# Side-chain preferences of a minibinder against a serine aminopeptidase S33 domain-containing protein

The surface covered by the binder was helical and largely nonpolar. It belonged to a serine aminopeptidase S33 domain-containing protein from Bacillales and comprised an N-terminal stretch rich in glycine, alanine and aliphatic residues, together with a short segment from much later in the chain.

Target sequence: MGNRTKRWLTATGIVTGISAAVGSAIGLLATNRLMYMKKKEDDVILQREISAKRFDEGWYNAVRKSERWVDSPNGYRLKAVLLEPLDTNHYVVISHGVTENKINSVKYARVFERLGFNSVIYDHRRHGDSEGRTTSFGHYEKTDLGAIMDELRGYAGKHAIIGVHGESMGAATALLYAGSVGDEADFYIADCPFSDFTEQVLHILRRSTPLRTGFAIRLANVFLKVRDGYTLDLVSPRQSVVNIRRPVLFIHSLEDDFILPAMTKELYELKPEPKSIRLFEKGAHAQSYNENAEEYEQAIRSFLHEHGLLPNDAEDRPGIA

The binder was a 63-residue minibinder with three helices.

Starting sequence: MDFDKMSFDELLQIVLDFIADPLNEQNRKNMKEFLLWVAKKVYGLDPELYEFLKKLIEKTFGS

The predicted pose of the binder on its target:
């Protein structure tokens, strides 16, 4: 082999090595943005909700409540708060979206109070007061929710009506739980879920970069597997909803351009009966309640009434003592 | 190197050091070991694929 061939093979090795290194940098940066997505500060969330009159400090300070640590099978503890304004054993567990915390859930707890439910609000892994190192958009969060549901069912009893409400990542978590982890809830409300996390990531990438998005997804999956032990394909509510036997209400705002309403429509079509869908004309991502509070509550009331799941209507149900 | 204990910044620095000076022997060694760790962690349960990737990485970095 001549000196020119040797120099050419060395240059090829360097070019290949630099290409692998650039790919590694892209994969590390992309997965870091997913795993450690910048969160809103807890004080900012609280002041936002107070200023918008969605969090009433007087009510929150006075309501009967108890704090719990719940051990996750994923190796950390979750902070939960039982909000018990009513003398009932019926509950809704409320799962917040990414970058939020359990204070964003208090507005929904007030809705469910008016509907006859106590509530459990909790912080996802890596959010608020909960432990955990990374965000996984439903992958580990689904079994975290499972731990919350198992403890709540034991506490509330086998005859309690228990629901789950989720917003954004919390909606995806609820659907993943319901279709692949456990069956302790009697109903689900999924507000602005993505239908498949790979497709959601692709949607965001197509808007922000001219790069070949398929290659970027492949790199992300390599480094996500290395760094956090899972791949994007495992976070797929559309694969889970086909297994859900309980009633689901799907909610989305048609103006949502971050998680497209088509994703919720897809989930609705794939979910077997019983199911309902409410699409609001106004509201950005995760703003359906904030922009349509009365209609949002009425949609939930109608859904629960239709399926015999309103606690106040339980007194009217025939044959049940 | 114990890559399993490294932070994001430490992992990224290995990659950036190699890009900045790919002829530096320590940078090449570190990048090689990093890629071998990724290959084992992702494909370690497929011995034929893992051995292929291991040989490819070793050839790319020249020992």
């Amino acid at each position: 082999m001549g000196n020119r061939t040797k120099r050419w093979l060395t240059a090829t090795g360097i070019v290949t090595g630099i290409s692998a290194a650039v790919g590694s940098a892209i994969g590390l940066l992309a997965t870091n943005r997913l795993m450690y997505m910048k969160k809103k500060e807890d004080d900012v969330i609280l002041q936002r909700e107070i200023s918008a009159k969605r969090f009433d400090e007087g009510w929150y300070n006075a309501v009967r409540k108890s704090e719990r640590w719940v051990d996750s099978p994923n190796g950390y503890r979750l902070k939960a708060v039982l909000l018990e304004p009513l003398d009932t054993n019926h509950y809704v567990v409320i799962s917040h979206g990414v970058t939020e915390n359990k204070i964003n859930s208090v507005k929904y707890a007030r809705v469910f109070e008016r509907l006859g439910f106590n509530s459990v609000i909790y912080d996802h892994r890596r959010h608020g007061d909960s432990e955990g190192r990374t965000t996984s958009f439903g992958h580990y969060e689904k079994t975290d929710l499972g731990a919350i549901m198992d403890e709540l069912r034991g506490y509330a009893g086998k005859h309690a009506i228990i629901g789950v409400h989720g917003e954004s990542m919390g909606a995806a978590t609820a659907l993943l739980y319901a279709g692949s982890v456990g069956d302790e809830a009697d109903f689900y409300i999924a507000d602005c879920p993505f239908s498949d996390f790979t497709e959601q990531v692709l949607h965001i990438l197509r808007r922000s970069t001219p790069l070949r998005t398929g290659f970027a997804i492949r790199l992300a999956n390599v480094f996500l597997k290395v760094r956090d032990g899972y791949t994007l394909d495992l976070v797929s509510p559309r694969q889970s909803v086909v297994n859900i036997r309980r009633p689901v209400l799907f909610i989305h705002s048609l103006e949502d351009d971050f998680i497209l309403p088509a994703m919720t429509k897809e989930l609705y079509e794939l979910k077997p009966e019983p199911k309902s869908i409410r699409l609001f004309e106004k509201g950005a991502h995760a703003q359906s309640y904030n922009e349509n509070a009365e209609e949002y509550e009425q949609a939930i009331r109608s859904f629960l009434h239709e399926h015999g799941l309103l606690p106040n209507d339980a007194e009217d149900r025939p044959g049940i003592a | 190197m114990d890559f399993d204990k490294m932070s994001f910044d430490e992992l990224l620095q290995i990659v950036l050091d190699f890009i900045a000076d790919p002829l530096n022997e320590q940078n090449r060694k570190n990048m090689k070991e990093f890629l071998l760790w990724v290959a084992k962690k992702v494909y370690g349960l497929d011995p034929e694929l893992y051995e292929f990737l291991k040989k490819l990485i070793e050839k790319t970095f020249g020992s």

All structures and effects described here were computed, and no binding was measured.

## 1. F18Y

Binder F18, in helix 1, lay against target G17, I18 and A21. For the F18Y variant, binding was expected to be far stronger than that of the starting design, and the mutation was kept. Y18 touched the same residues, so the contacts did not explain the gain. Its hydroxyl may have suited a partly exposed position while the ring still covered the small glycine and alanine.

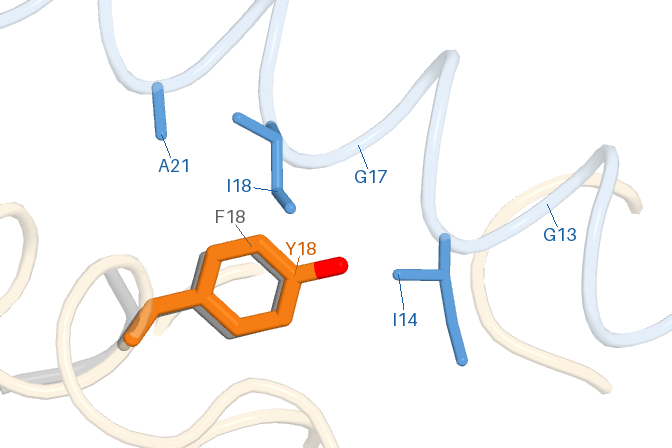
F18Y, with the old side chain in gray, the new one in orange and target G13, I14, G17, I18 and A21 in blue. Dashes in these pictures mark polar contacts in a single prediction; the discussion ignores those that don't recur across predictions.

## 2. L12M

Binder L12, also in helix 1, contacted target A25 and L28. After L12M, predicted binding improved over the best design so far, and the mutation was carried forward. M12 retained both contacts and added target L29, probably because its flexible, unbranched chain reached further along the hydrophobic surface.

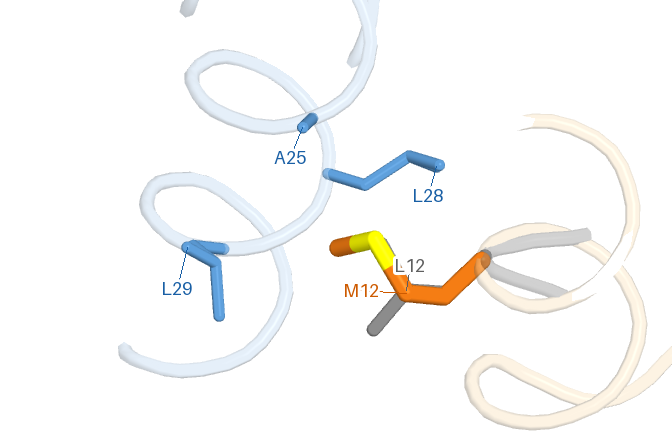
L12M beside target A25, L28 and L29.

## 3. L11M

The neighbouring binder residue, L11, rested on target L28. The L11M variant was predicted to keep about the same affinity and was not adopted. M11 touched target R227 as well as L28, while binder F34 lost its contact with target S24. These changes may have offset each other.

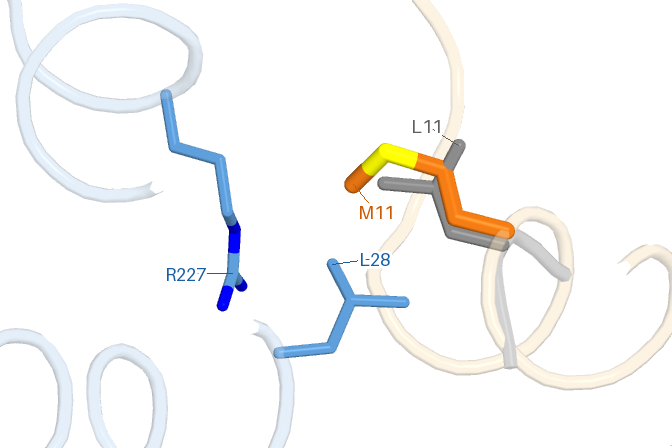
L11M with target L28 and R227.

## 4. L35I+Y43Q

In binder helix 2, L35 grazed target A20 and S24, and Y43 grazed V222. The prediction classed L35I+Y43Q as affinity-reducing, and the pair was dropped. I35 brushed only A20, and Q43 had no lasting contact. Binder L45, L49 and L56 gained contacts with target K225, V222 and T16, respectively, whereas binder V38, V42 and T60 lost theirs with V226, V222 and T16. This suggested a less favorable seating of the binder, attributable to neither mutation alone.

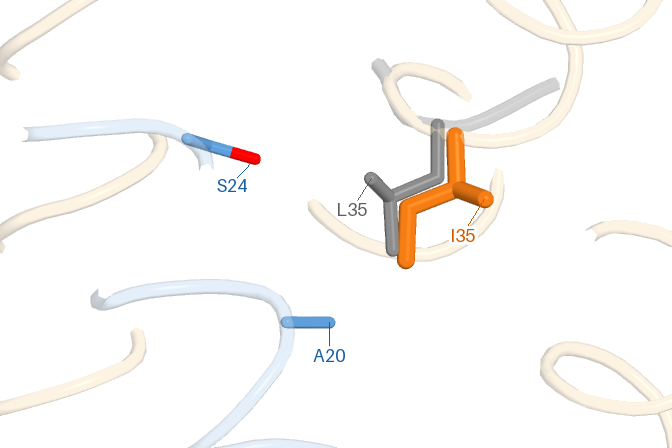
L35I near target A20 and S24.

## 5. T60V

Binder T60, in helix 3, sat against target G13 and T16. T60V was predicted to leave the binder about as able to bind as before, so threonine stayed. Valine, similar in shape but nonpolar, made the same contacts, which implied that the hydroxyl contributed little.

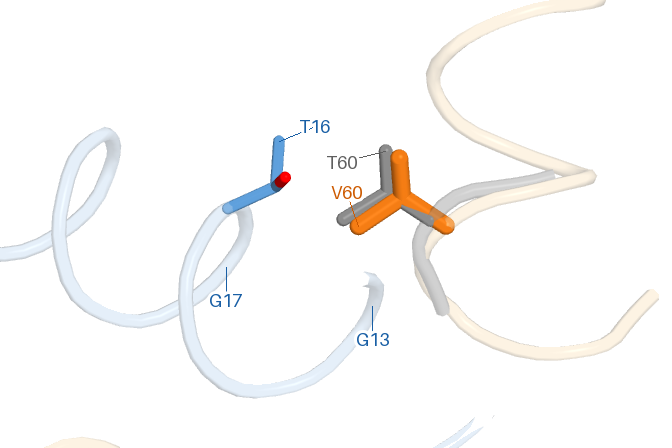
T60V with target G13, T16 and G17.

## 6. T60N

The same threonine, facing target G13 and T16, was next changed to asparagine. For T60N, binding was expected to be far weaker than that of the best design so far, and the variant was discarded. No reliable binding arrangement emerged. Given the tolerance of valine, the longer, more polar amide may have been difficult to accommodate so close to the target helix.

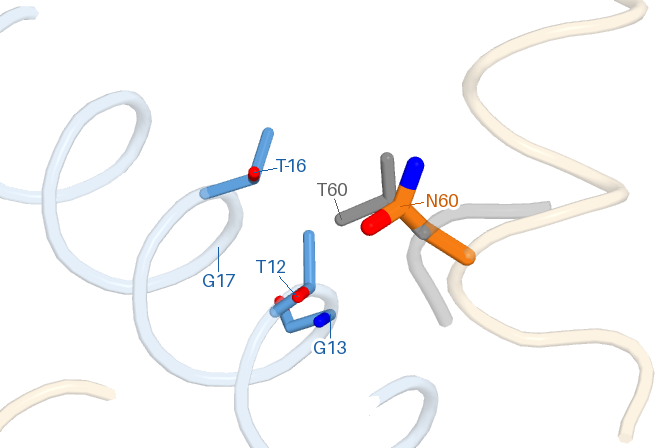
T60N laid onto the earlier design's pose, with target T12, G13, T16 and G17.

## 7. K41I

Binder K41, in helix 2, leaned on target V226. Modelled binding deteriorated sharply after K41I, and lysine was retained. The variant could not be placed with confidence, leaving the cause uncertain. Lysine can lay its methylene groups on a valine while keeping its charge in water, an arrangement that the shorter, β-branched isoleucine could not have reproduced.

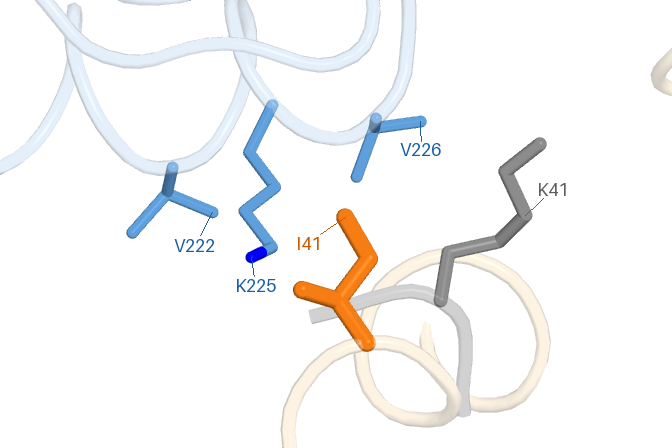
K41I superimposed on the earlier design's pose, with target V222, K225 and V226.

## 8. M12F

Binder M12 spanned target A25, L28 and L29. The M12F variant lost predicted affinity, so methionine remained. F12 reached the same residues, and the contacts alone gave no explanation. Since methionine also outperformed leucine, this patch probably favored an adaptable chain over a branched one or a rigid ring.

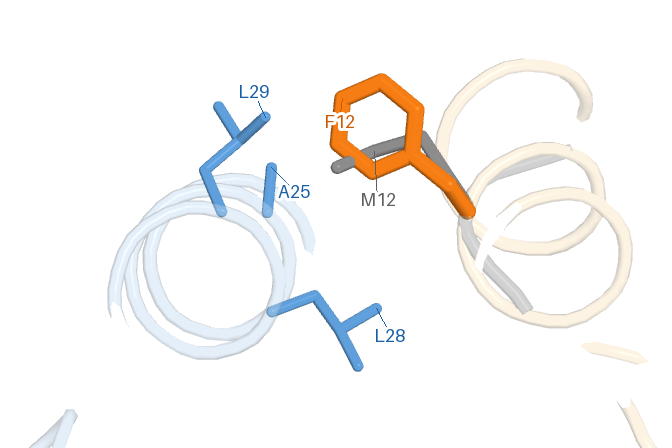
M12F beside target A25, L28 and L29.

## 9. Y18L

The ring of binder Y18 covered target G17, I18 and A21. Y18L was computed to be strongly affinity-reducing and was not kept. L18 only skimmed those residues, and binder F34 and V38 lost their respective contacts with target S24 and F223. A broad ring apparently filled the shallow surface over the glycine better, and may have helped to position helix 2.

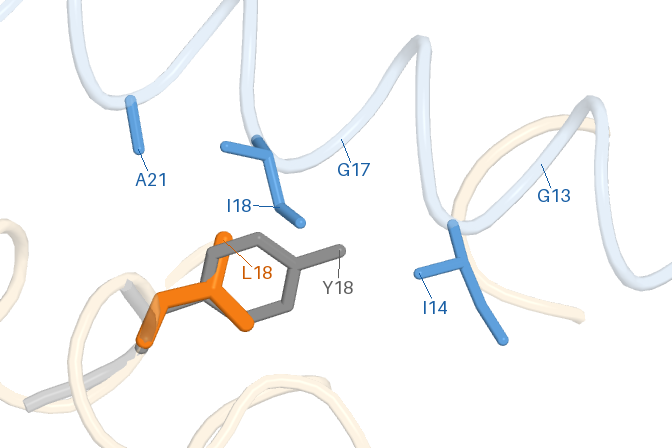
Y18L with target G13, I14, G17, I18 and A21.

## 10. I19S+F61Y

Binder I19, in helix 1, met target A21 and V22, while F61, in helix 3, met G17. I19S+F61Y was predicted to leave the binder much less able to bind, and both mutations were set aside. The modelled complex was too uncertain to interpret. Serine may have removed hydrophobic packing, or the tyrosine hydroxyl may have crowded the target backbone, but the trial did not separate these possibilities.

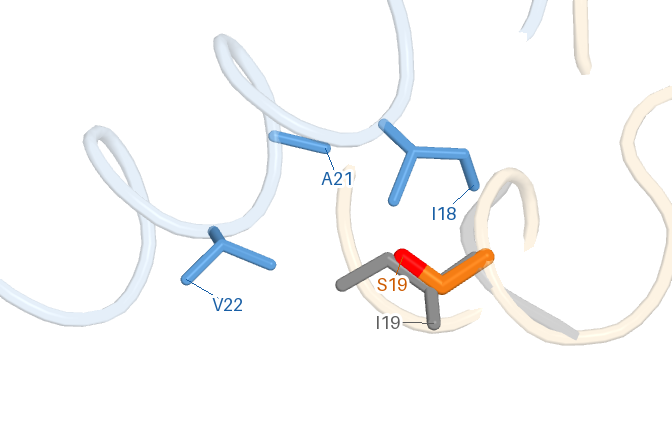
I19S overlaid on the earlier design's pose, with target I18, A21 and V22.

## 11. P22M+F34Y

Binder P22, in the loop after helix 1, touched target I14 and I18, and F34, in helix 2, bridged target S24 and F223. For P22M+F34Y, expected binding fell far below that of the best design so far, and the pair was rejected. No dependable pose was found. A loop loosened by the loss of proline, a hydroxyl buried between the target segments, or both could have been responsible.

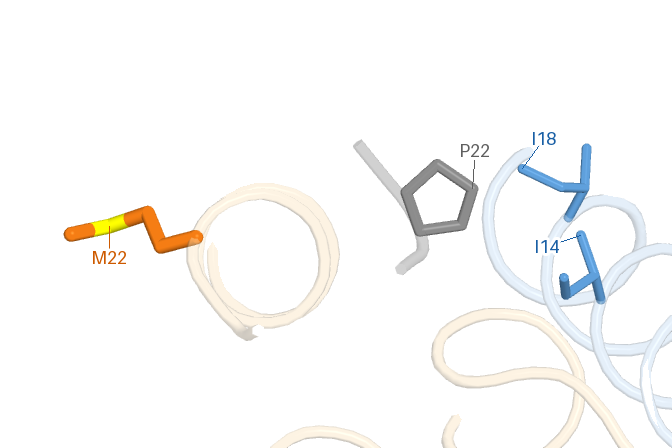
P22M laid onto the earlier design's pose, with target I14 and I18.

## 12. L35P+V38L

Within binder helix 2, L35 lightly touched target A20 and S24, while V38 nestled against F223 and V226. Predicted binding deteriorated greatly after L35P+V38L, and neither mutation was retained. The binder's position became uncertain. Proline lacks a backbone amide hydrogen and may have disrupted the helix, although crowding by the larger leucine could not be excluded.

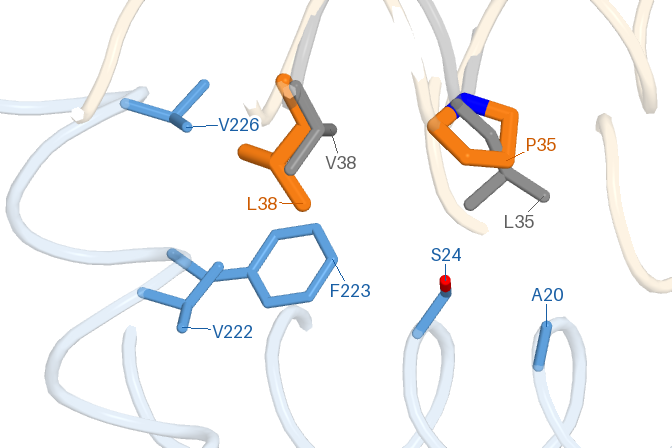
L35P+V38L superimposed on the earlier design's pose, with target A20, S24, V222, F223 and V226.

## 13. F8T+V42A

Binder F8, early in helix 1, contacted target L28, L29, N32 and R227, and V42, in helix 2, contacted V222. The F8T+V42A variant gained predicted affinity and became the best design so far. T8 lay against N32 and formed hydrogen bonds to N32 and R227. A42 only brushed target V222, K225 and V226, and binder V38 lost its contact with V226. A small hydroxyl-bearing residue may have suited this polar edge better than a ring, and alanine may have eased the fit of helix 2, but neither was tested alone.

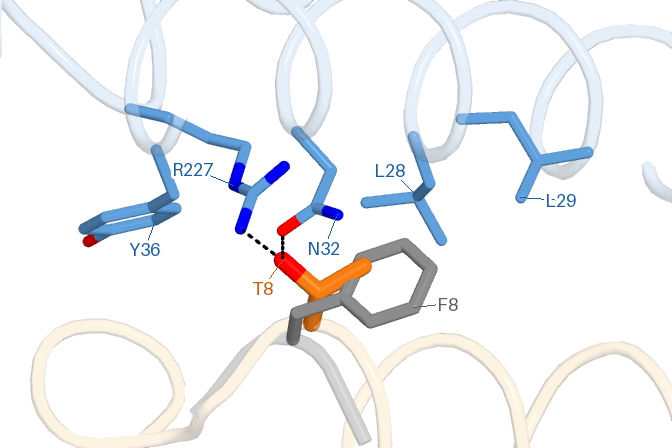
F8T among target L28, L29, N32, Y36 and R227.

## 14. T60S

Binder T60 still rested on target G13 and T16. The prediction classed T60S as roughly affinity-neutral, and threonine was kept. S60 touched only T16, suggesting that the G13 contact was dispensable. Together with the valine and asparagine variants, this pointed to compactness as the main requirement here.

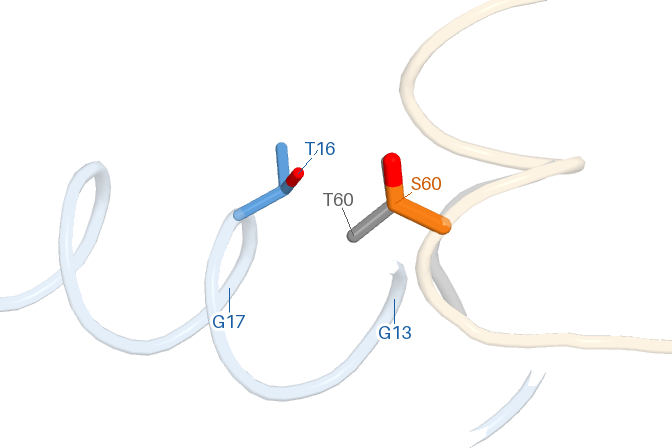
T60S with target G13, T16 and G17.

## 15. L23Y

Binder L23, a loop residue, lay on target I14. L23Y was expected to leave the binder about equally able to bind and was not carried forward. Y23 preserved that contact without adding another, probably because its extra bulk extended into solvent at the rim of the interface.

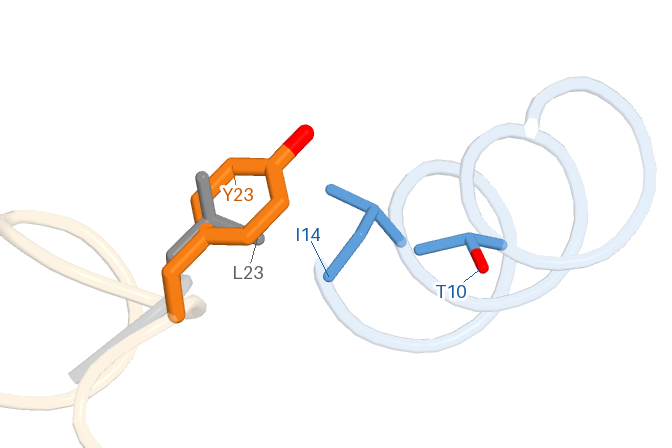
L23Y near target T10 and I14.

## 16. Y18F

Binder Y18, over target G17, I18 and A21, was returned to phenylalanine. Computed binding deteriorated after Y18F, so tyrosine stayed. F18 touched the same residues, but binder F61 lost its contact with target G17. The direction agreed with the first trial, and the hydroxyl may have helped to seat helix 3, although no hydrogen bond from it to the target was identified.

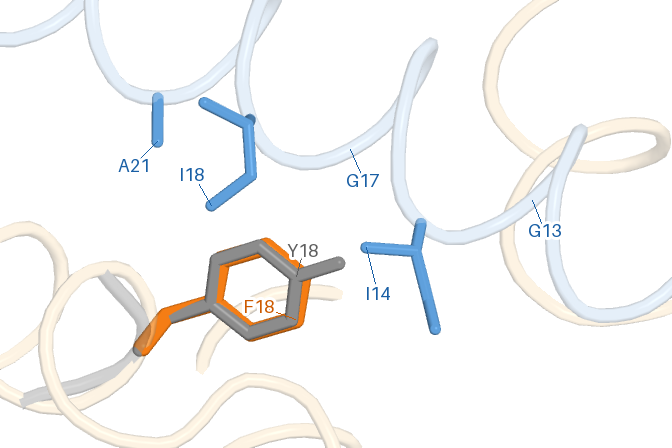
Y18F with target G13, I14, G17, I18 and A21.

## 17. L16M

Binder L16, in helix 1, made no persistent contact with the target. The L16M variant roughly kept its predicted affinity and was not adopted. M16 likewise found no stable partner, so this conservative exchange probably lay outside the working interface.

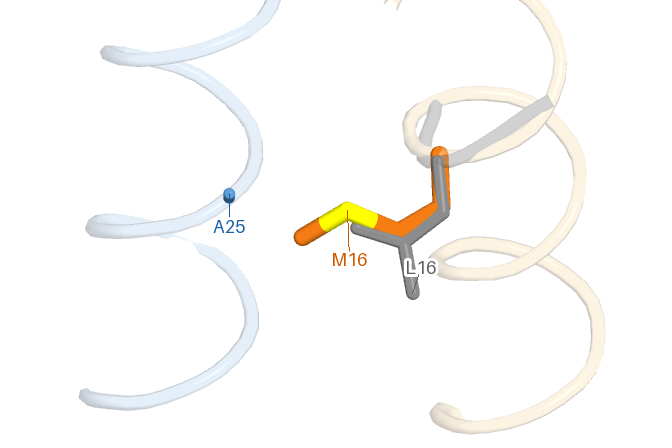
L16M shown with target A25.

## The best design and the preferences of the target

The best design overall carried F8T+L12M+F18Y+V42A. It had a confidently modelled interface and was predicted to bind far better than the starting design.

Final sequence: MDFDKMSTDELMQIVLDYIADPLNEQNRKNMKEFLLWVAKKAYGLDPELYEFLKKLIEKTFGS

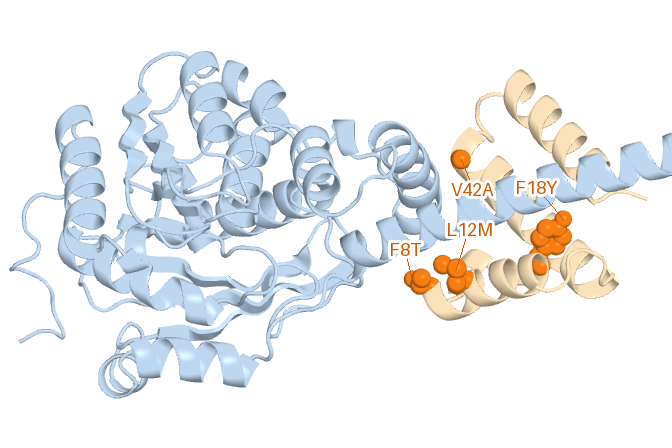
The final complex, with the target in pale blue, the binder in pale orange and the side chains changed by F8T+L12M+F18Y+V42A as orange spheres.

The predictions favored a binder whose first helix followed the target's N-terminal helix. Binder position 18 was best served by tyrosine over target G17, I18 and A21, ahead of phenylalanine and far ahead of leucine. Position 12 favored flexible methionine over leucine or phenylalanine against target A25, L28 and L29. Threonine at position 8, hydrogen-bonded to target N32 and R227, was favored in combination with alanine at position 42.

Nonpolar binder residues L11, V15, I19, P22, L23, M31 and F61 extended the cover of that helix, while F34, W37, V38 and K41 engaged the target patch formed by F223 and V226. Binder position 60 accepted compact threonine, valine or serine, and the substitutions tried at positions 11, 16 and 23 made little predicted difference.

The predictions argued strongly against asparagine at position 60 and isoleucine at position 41. They also disfavored I19S+F61Y, P22M+F34Y, L35P+V38L and, less severely, L35I+Y43Q, although these cautions applied to the pairs rather than to either member alone.